# Fitting a minibinder to a DUF218 protein surface

A surface that mixes oily and charged groups poses a chemical problem: a binder must cover the hydrocarbon without stranding polar atoms away from water. This site, on a DUF218 domain-containing protein from Dubosiella newyorkensis, combined a helix bearing both kinds of side chain with a neighboring polar patch. Every structure described here, and every gain, loss or lack of change in affinity, was estimated by computation rather than measured.

Target sequence: MFSKFTSKLLIFSSLACLLTYFYFFRIPKKPAKPLQYALLLGCPSKDDGSYSTSQKNRCELAIEAYRQNKYQVLIISGGAVKNKWIEAEQMKKYIQARCDIPMILEPHAKNTYENMKFTKELIDTNSILILTSSVHASRANALARQFFKHPVLWTYKDRSWKHKWREFLSRLVYIQFEIKKKWTRIV

Starting binder sequence: MDFEKEAKKLLKELKETDDFMEFYAKNFFMIFILMFKAMLFPKFANTKDYKEFDKLLIKKQLEFQR

Predicted complex (target, then binder):
């Protein structure tokens, strides 16, 4: 049996969590104009070195956006995380076989935060076009806004329920890190 | 609730798991509870089991964040 005070505290805490969740993961801006740089976020190859479905989808998005003149130079960011295959190098190979896009590789990043940080270190730009799935877009936008003044997103639609579930967990991890980060700065 | 016992339990489970996503999905609510407890109560934050859990959790979360 909860006391009236305990029940009110639980309700208030639940509302604050929901508001925080929707604030961090609000709908990202879509591009209005061509940009100089696009950032393609890496994802793993299969263990045998063949391209994963997510890699193919992200690379095809980058090719499509380039052919629509949405950007001029592609940064591909991602290291060897899940397996020995360097994500940026594998995705470069996919794209080069299909389209002649000027590219810069960032082959060391191990997560989306490092994708943004290391890209900012390579190119000191305020505006960047981020290429990712519709499922990942809001978290990618939240992270990008920490490093770029005017991030915009271009996405492909991803209807996978497994990807939505993984993204929900990733959003919880993101919130946990951001709370810890702000707490350490205050204390 | 015994927060130090819960921290010890989670640390053991995290050390033994080979599927971080499953571990986090099962335990995310308690993970947030322990985080808030540590934020408000420095004595708990400084306990051996919580410090070790937090350090390992951060490592695993950074590996997970893709």

The 66-residue binder met the target with its second and fourth helices and a short C-terminal tail. Each mutant was made from, and compared with, the working design, meaning the best one up to that point.

## 1. M21->Q

The swap M21->Q was expected to enhance affinity. In the binder's second helix, methionine had rested against target W165, R166 and L169. Glutamine kept R166 and L169 but let go of W165, while binder Y24 gained contact with L169. A polar amide may suit a place beside arginine, although the contacts did not clearly explain the gain. Q21 entered the working design.

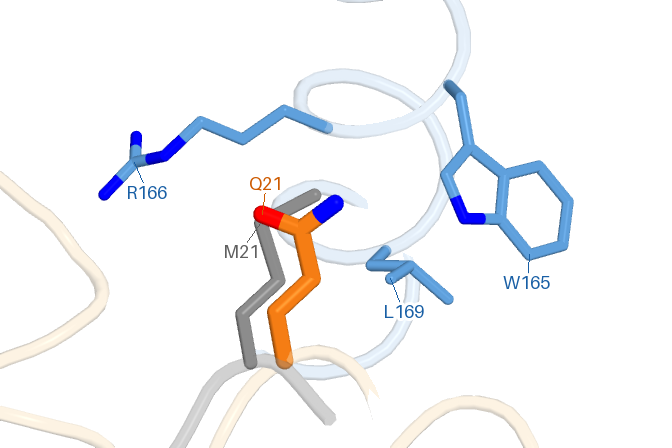
M21->Q beside target W165, R166 and L169, with the old side chain gray, the new one orange and target residues blue. The close-ups each come from a single predicted structure, whose polar contacts are dashed; the text counts only contacts that most of the models share.

## 2. L57->H/R66->L

With L57->H/R66->L, predicted affinity was far lower. Binder L57, in the fourth helix, had only grazed target Q176. The terminal R66 had formed a salt bridge with target E87 and hydrogen bonds to N115 and the K110 backbone. No reliable complex emerged for the mutant. Leucine cannot make those side-chain bonds, making it the likelier cause, but the swaps were not separated. Neither was kept.

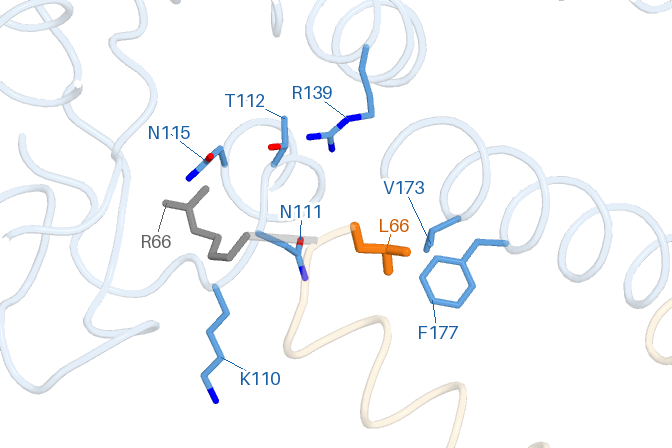
R66->L, laid onto the earlier design's pose, near target K110, N111, N115 and R139.

## 3. Y24->R/Q61->D

Y24->R/Q61->D was expected to reduce affinity sharply. Binder Y24 had covered target L169, L172 and V173, while Q61, in the fourth helix, had touched V173 and F177. Both had hydrogen-bonded to target Q176. The mutant could not be placed with confidence, perhaps because it brought charges onto a largely nonpolar patch. The working design stayed as it was.

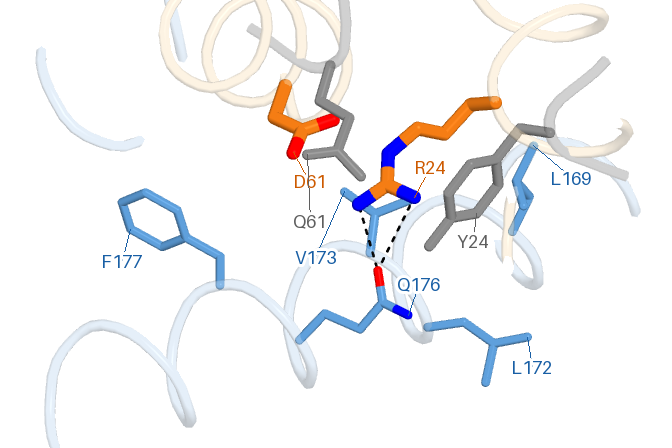
Y24->R/Q61->D with target L169, L172, V173, Q176 and F177.

## 4. M39->L

Predicted affinity was essentially unchanged by M39->L. Toward the end of the binder's second helix, methionine had touched target I179 and W183. Leucine lost I179 but stayed against W183, to which its backbone also formed a hydrogen bond. Either hydrophobic side chain seemed acceptable here, and the working design retained M39.

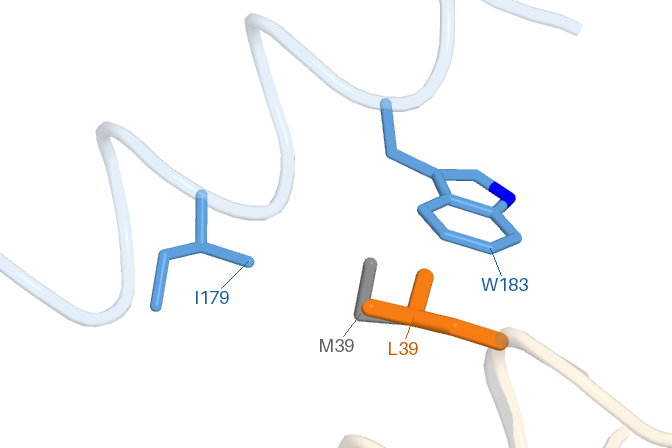
M39->L next to target I179 and W183.

## 5. F32->Y/L62->F

The pair F32->Y/L62->F gave higher predicted affinity. Binder Y32 preserved the old ring's contacts with target L172, I175 and Q176 and added a hydrogen bond to the L172 backbone. In the fourth helix, L62 had leaned on target F177, whereas F62 lay against N111 and E114, with a backbone hydrogen bond to N111.

The tail adjusted too. Binder Q65 gained a backbone-to-backbone hydrogen bond with target T112, and the R66 backbone bonded to target R139, though R66 packed less against K110. The added hydroxyl and the better-secured tail were both plausible contributors, and both swaps were carried forward.

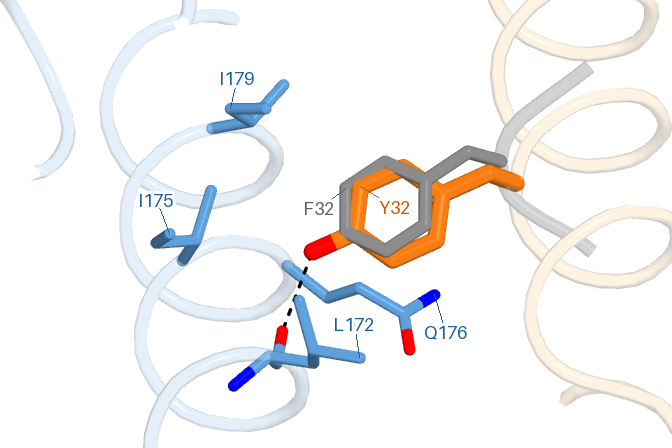
F32->Y among target L172, I175, Q176 and I179.

## 6. D54->W/R66->N

For D54->W/R66->N, predicted affinity fell steeply. Binder D54, in the fourth helix, had formed a salt bridge with target K180, and R66 had formed one with target E87. Tryptophan and asparagine are neutral and could preserve neither. Losing these charge pairs may explain why no dependable binding arrangement was found, though their separate importance remained unknown. The mutant was set aside.

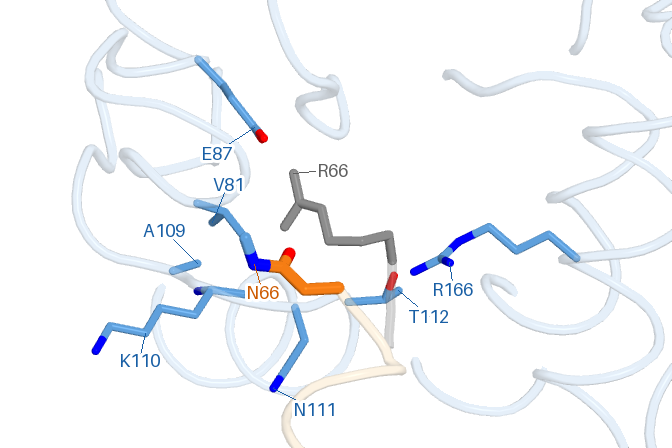
R66->N near target V81, E87, K110 and N111.

## 7. I58->T/Q65->D

I58->T/Q65->D was expected to enhance affinity. Binder position 58 only skimmed target F177 and K180, whether it held isoleucine or threonine. In the tail, Q65 had hydrogen-bonded to target R139 and the S170 backbone and touched V173, Y174 and F177. D65 gave up most of this, but kept the backbone bond with target T112 and formed a salt bridge with R139.

A well-placed charge may have been worth more than the broader contact, although a contribution from T58 could not be excluded. Both swaps joined the working design.

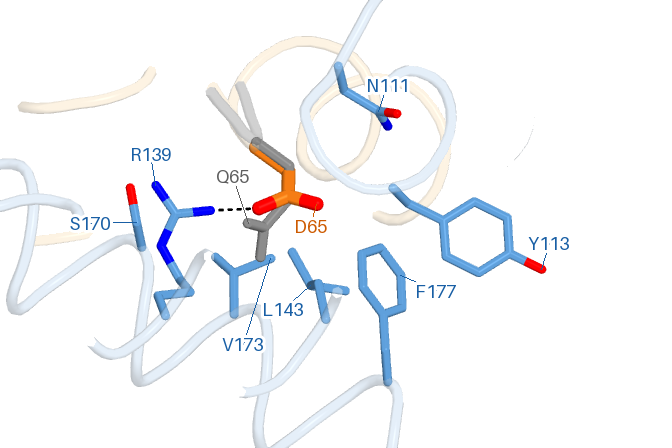
Q65->D with target R139, S170, V173 and F177 among the surrounding residues.

## 8. Y24->A/R66->D

Predicted affinity was much lower after Y24->A/R66->D. Alanine removed the binder ring that had covered target L169, L172 and V173, along with its hydrogen bond to Q176. Aspartate reversed the charge that had paired with target E87, inviting repulsion. Either change could have been costly, and with no trustworthy model of the complex, new contacts could not be assessed. Neither swap was adopted.

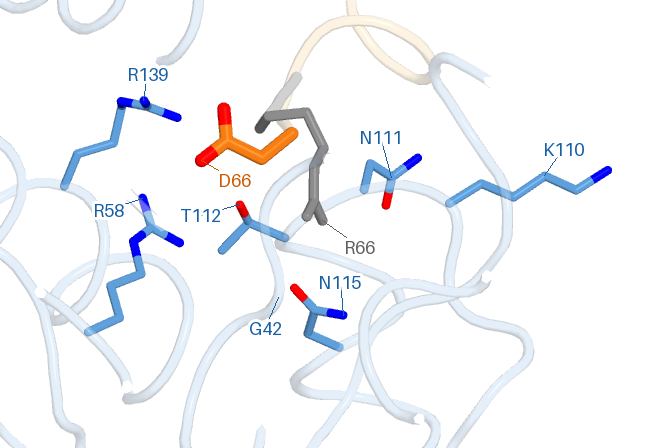
R66->D near target G42, K110, N111 and R139.

## 9. D65->H

On its own, D65->H was expected to reduce affinity greatly. Histidine in the binder's tail hydrogen-bonded to target R139 and touched V173, Y174 and F177, much as glutamine once had. However, the salt bridge with R139 and the backbone bond with target T112 were gone, and binder F62 no longer rested against target N111.

The comparison suggested that a small, negative side chain held the tail in place better than a bulkier, mostly neutral one, despite covering less surface. D65 remained.

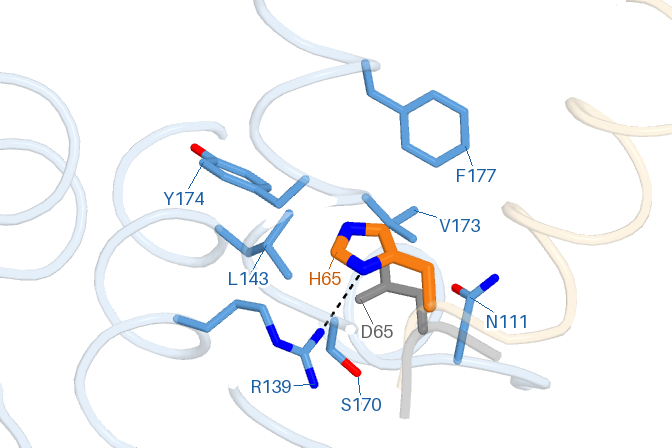
D65->H beside target R139, V173, Y174 and F177.

## 10. Y24->F/F36->W

Y24->F/F36->W lowered predicted affinity. Binder F24 kept the tyrosine's packing against target L169, L172, V173 and Q176 but lacked its hydrogen bond to Q176. Farther along the second helix, F36 had touched target I179, and W36 reached W183 as well. Binder M39 and L40 also made new contacts with W183, and R66 with target N111, while binder Y32 lost target I175.

The added contacts evidently did not compensate. The missing hydroxyl or a shift caused by the larger tryptophan could have been responsible, and the working design was unchanged.

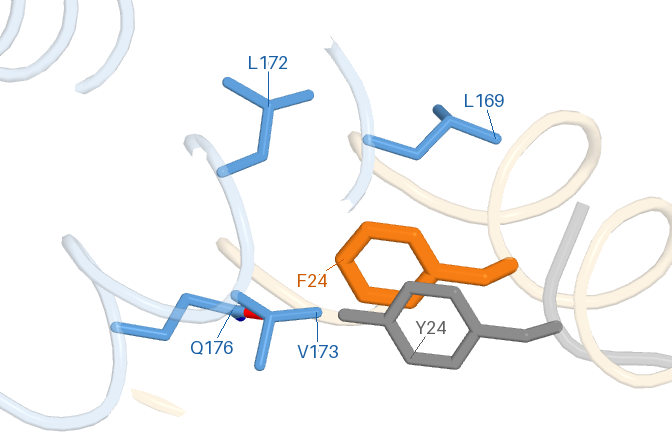
Y24->F against target L169, L172, V173 and Q176.

## 11. D54->Y/T58->I

A large drop in predicted affinity followed D54->Y/T58->I. Tyrosine removed the binder's charge partner for target K180, while isoleucine replaced a threonine that had hardly reached target F177 and K180. The mutant had no convincing docked position. Because earlier designs had accommodated I58, suspicion fell mainly on position 54, where tryptophan had also accompanied a large loss. Both swaps were dropped.

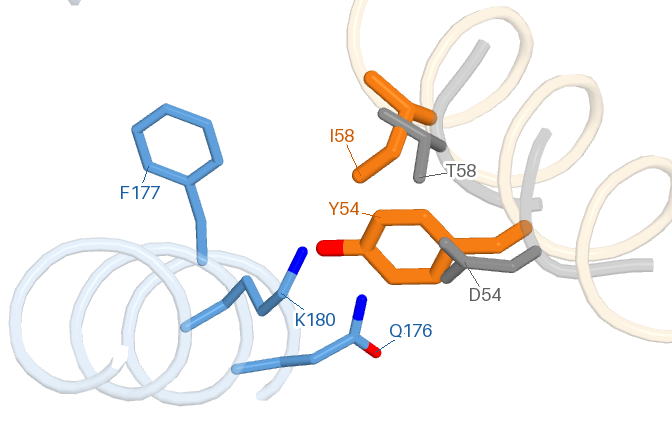
D54->Y/T58->I near target Q176, F177 and K180.

## 12. I31->T/Y32->S

The combination I31->T/Y32->S was expected to reduce affinity substantially. Binder position 31 made only glancing contact with target Q176 before and after. S32 hydrogen-bonded to Q176 but lost the tyrosine's packing against target L172, I175 and Q176, and its bond to the L172 backbone. Binder M35 also lost target I179, though the M39 backbone gained a bond to target W183.

Since both phenylalanine and tyrosine had fitted at position 32, the missing ring was the likelier cause. The mutant was not retained.

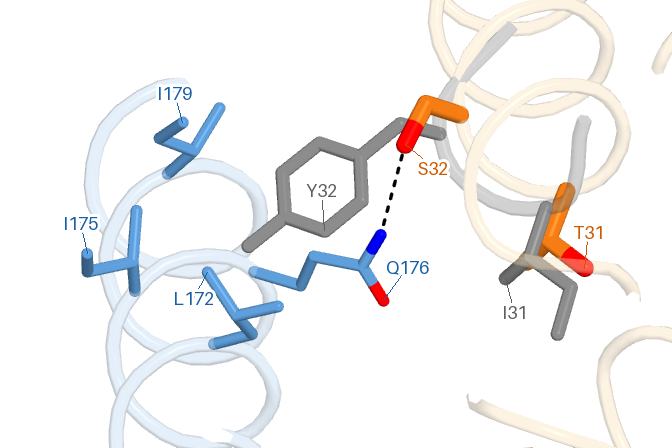
I31->T/Y32->S with target L172, I175, Q176 and I179.

## 13. Q61->S/F64->P

With Q61->S/F64->P, predicted affinity was again far lower, and the complex could not be modelled reliably. Serine was probably too short to replace binder Q61 against target V173, Q176 and F177. Binder F64, at the end of the fourth helix, had covered target R166, L169, S170 and V173, with a backbone hydrogen bond to R166. Proline removed that ring and, lacking an amide hydrogen, may have distorted the helix just before the tail. Neither swap went forward.

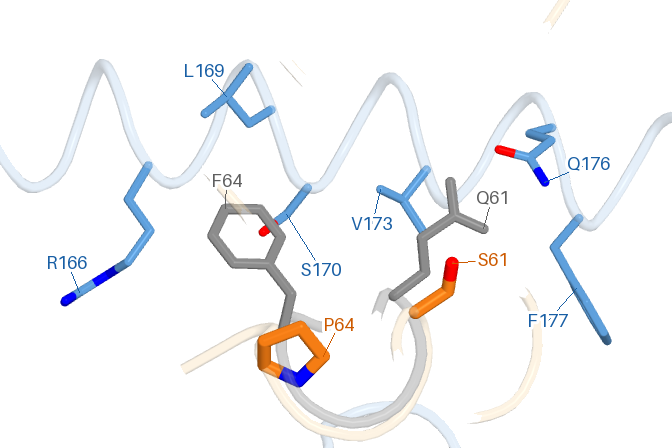
Q61->S/F64->P with target R166, L169, S170, V173, Q176 and F177.

## 14. A25->G

The single swap A25->G was expected to reduce affinity. Alanine in the binder's second helix had nestled against target W165 and L169, which glycine scarcely reached. Binder Q21 also lost L169, although R66 gained contact with target N111. The methyl group probably filled a small space, and glycine's flexibility may also have weakened the helix. A25 was kept.

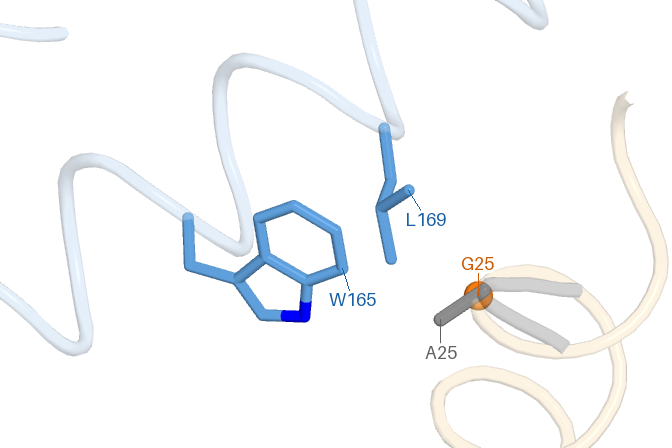
A25->G beside target W165 and L169.

## 15. Q21->D/Q61->D

Predicted affinity was much lower for Q21->D/Q61->D. Binder D21 traded packing against target R166 and L169 for a salt bridge with R166. D61 kept target V173 and the hydrogen bond to Q176 but lost F177. Elsewhere, binder Y24 lost target L169 and R66 lost its backbone bond to target R139, while Y32 gained a bond to the target's Q176 backbone.

A new salt bridge was thus no guarantee of improvement. Holding a carboxylate against hydrophobic V173 may have been costly, consistent with mutant 3, but D61 was never tested alone. The mutant was discarded.

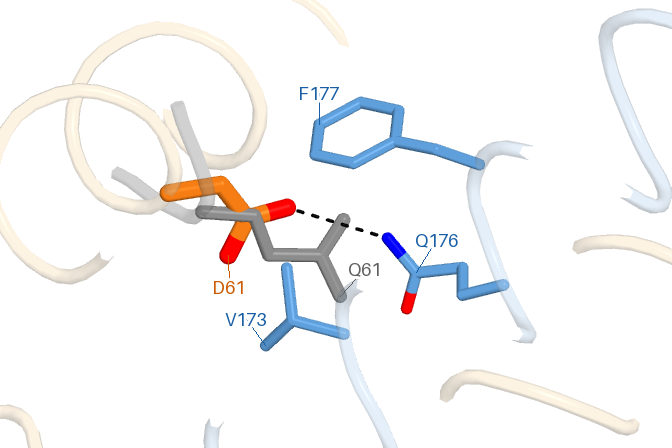
Q61->D next to target V173, Q176 and F177.

## The resulting design and what the target wants

The best design overall was mutant 7, which carried M21->Q/F32->Y/I58->T/L62->F/Q65->D. Its predicted affinity was far higher than that of the starting binder, and its interface was modelled with confidence.

Final binder sequence: MDFEKEAKKLLKELKETDDFQEFYAKNFFMIYILMFKAMLFPKFANTKDYKEFDKLLTKKQFEFDR

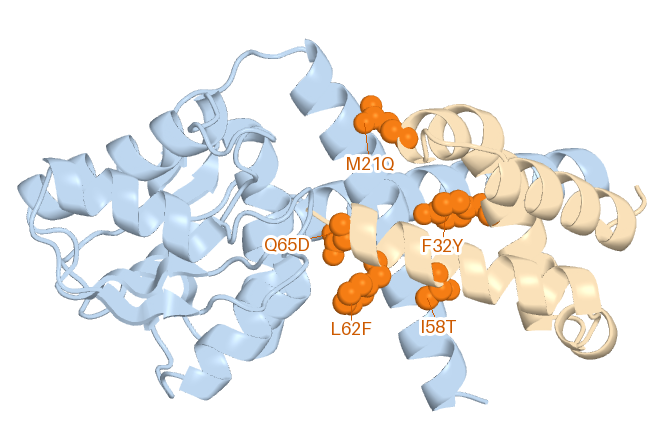
The whole final complex, with the target pale blue, the binder pale orange and side chains that differ from the start as orange spheres.

Along the target helix, the predictions favored aromatic cover from L169 to Q176, supplied by binder Y24, F28, Y32 and F64, with the tyrosine hydroxyls making hydrogen bonds. They favored neutral glutamines at binder positions 21 and 61 and alanine over glycine at 25, and accepted methionine or leucine at 39 against target W183.

Around that core, they favored complementary charges: binder D54 for target K180, D65 for target R139 and R66 for target E87, with binder F62 resting beside target N111. The evidence was most direct for D65, since positions 54 and 66 were only changed alongside other residues.

The predictions argued against removing those charges, shrinking the aromatic side chains, placing charges on the hydrophobic patch around target V173, or putting proline before the binder's tail. Extra contact area was not favored when it came at the expense of a well-placed polar interaction.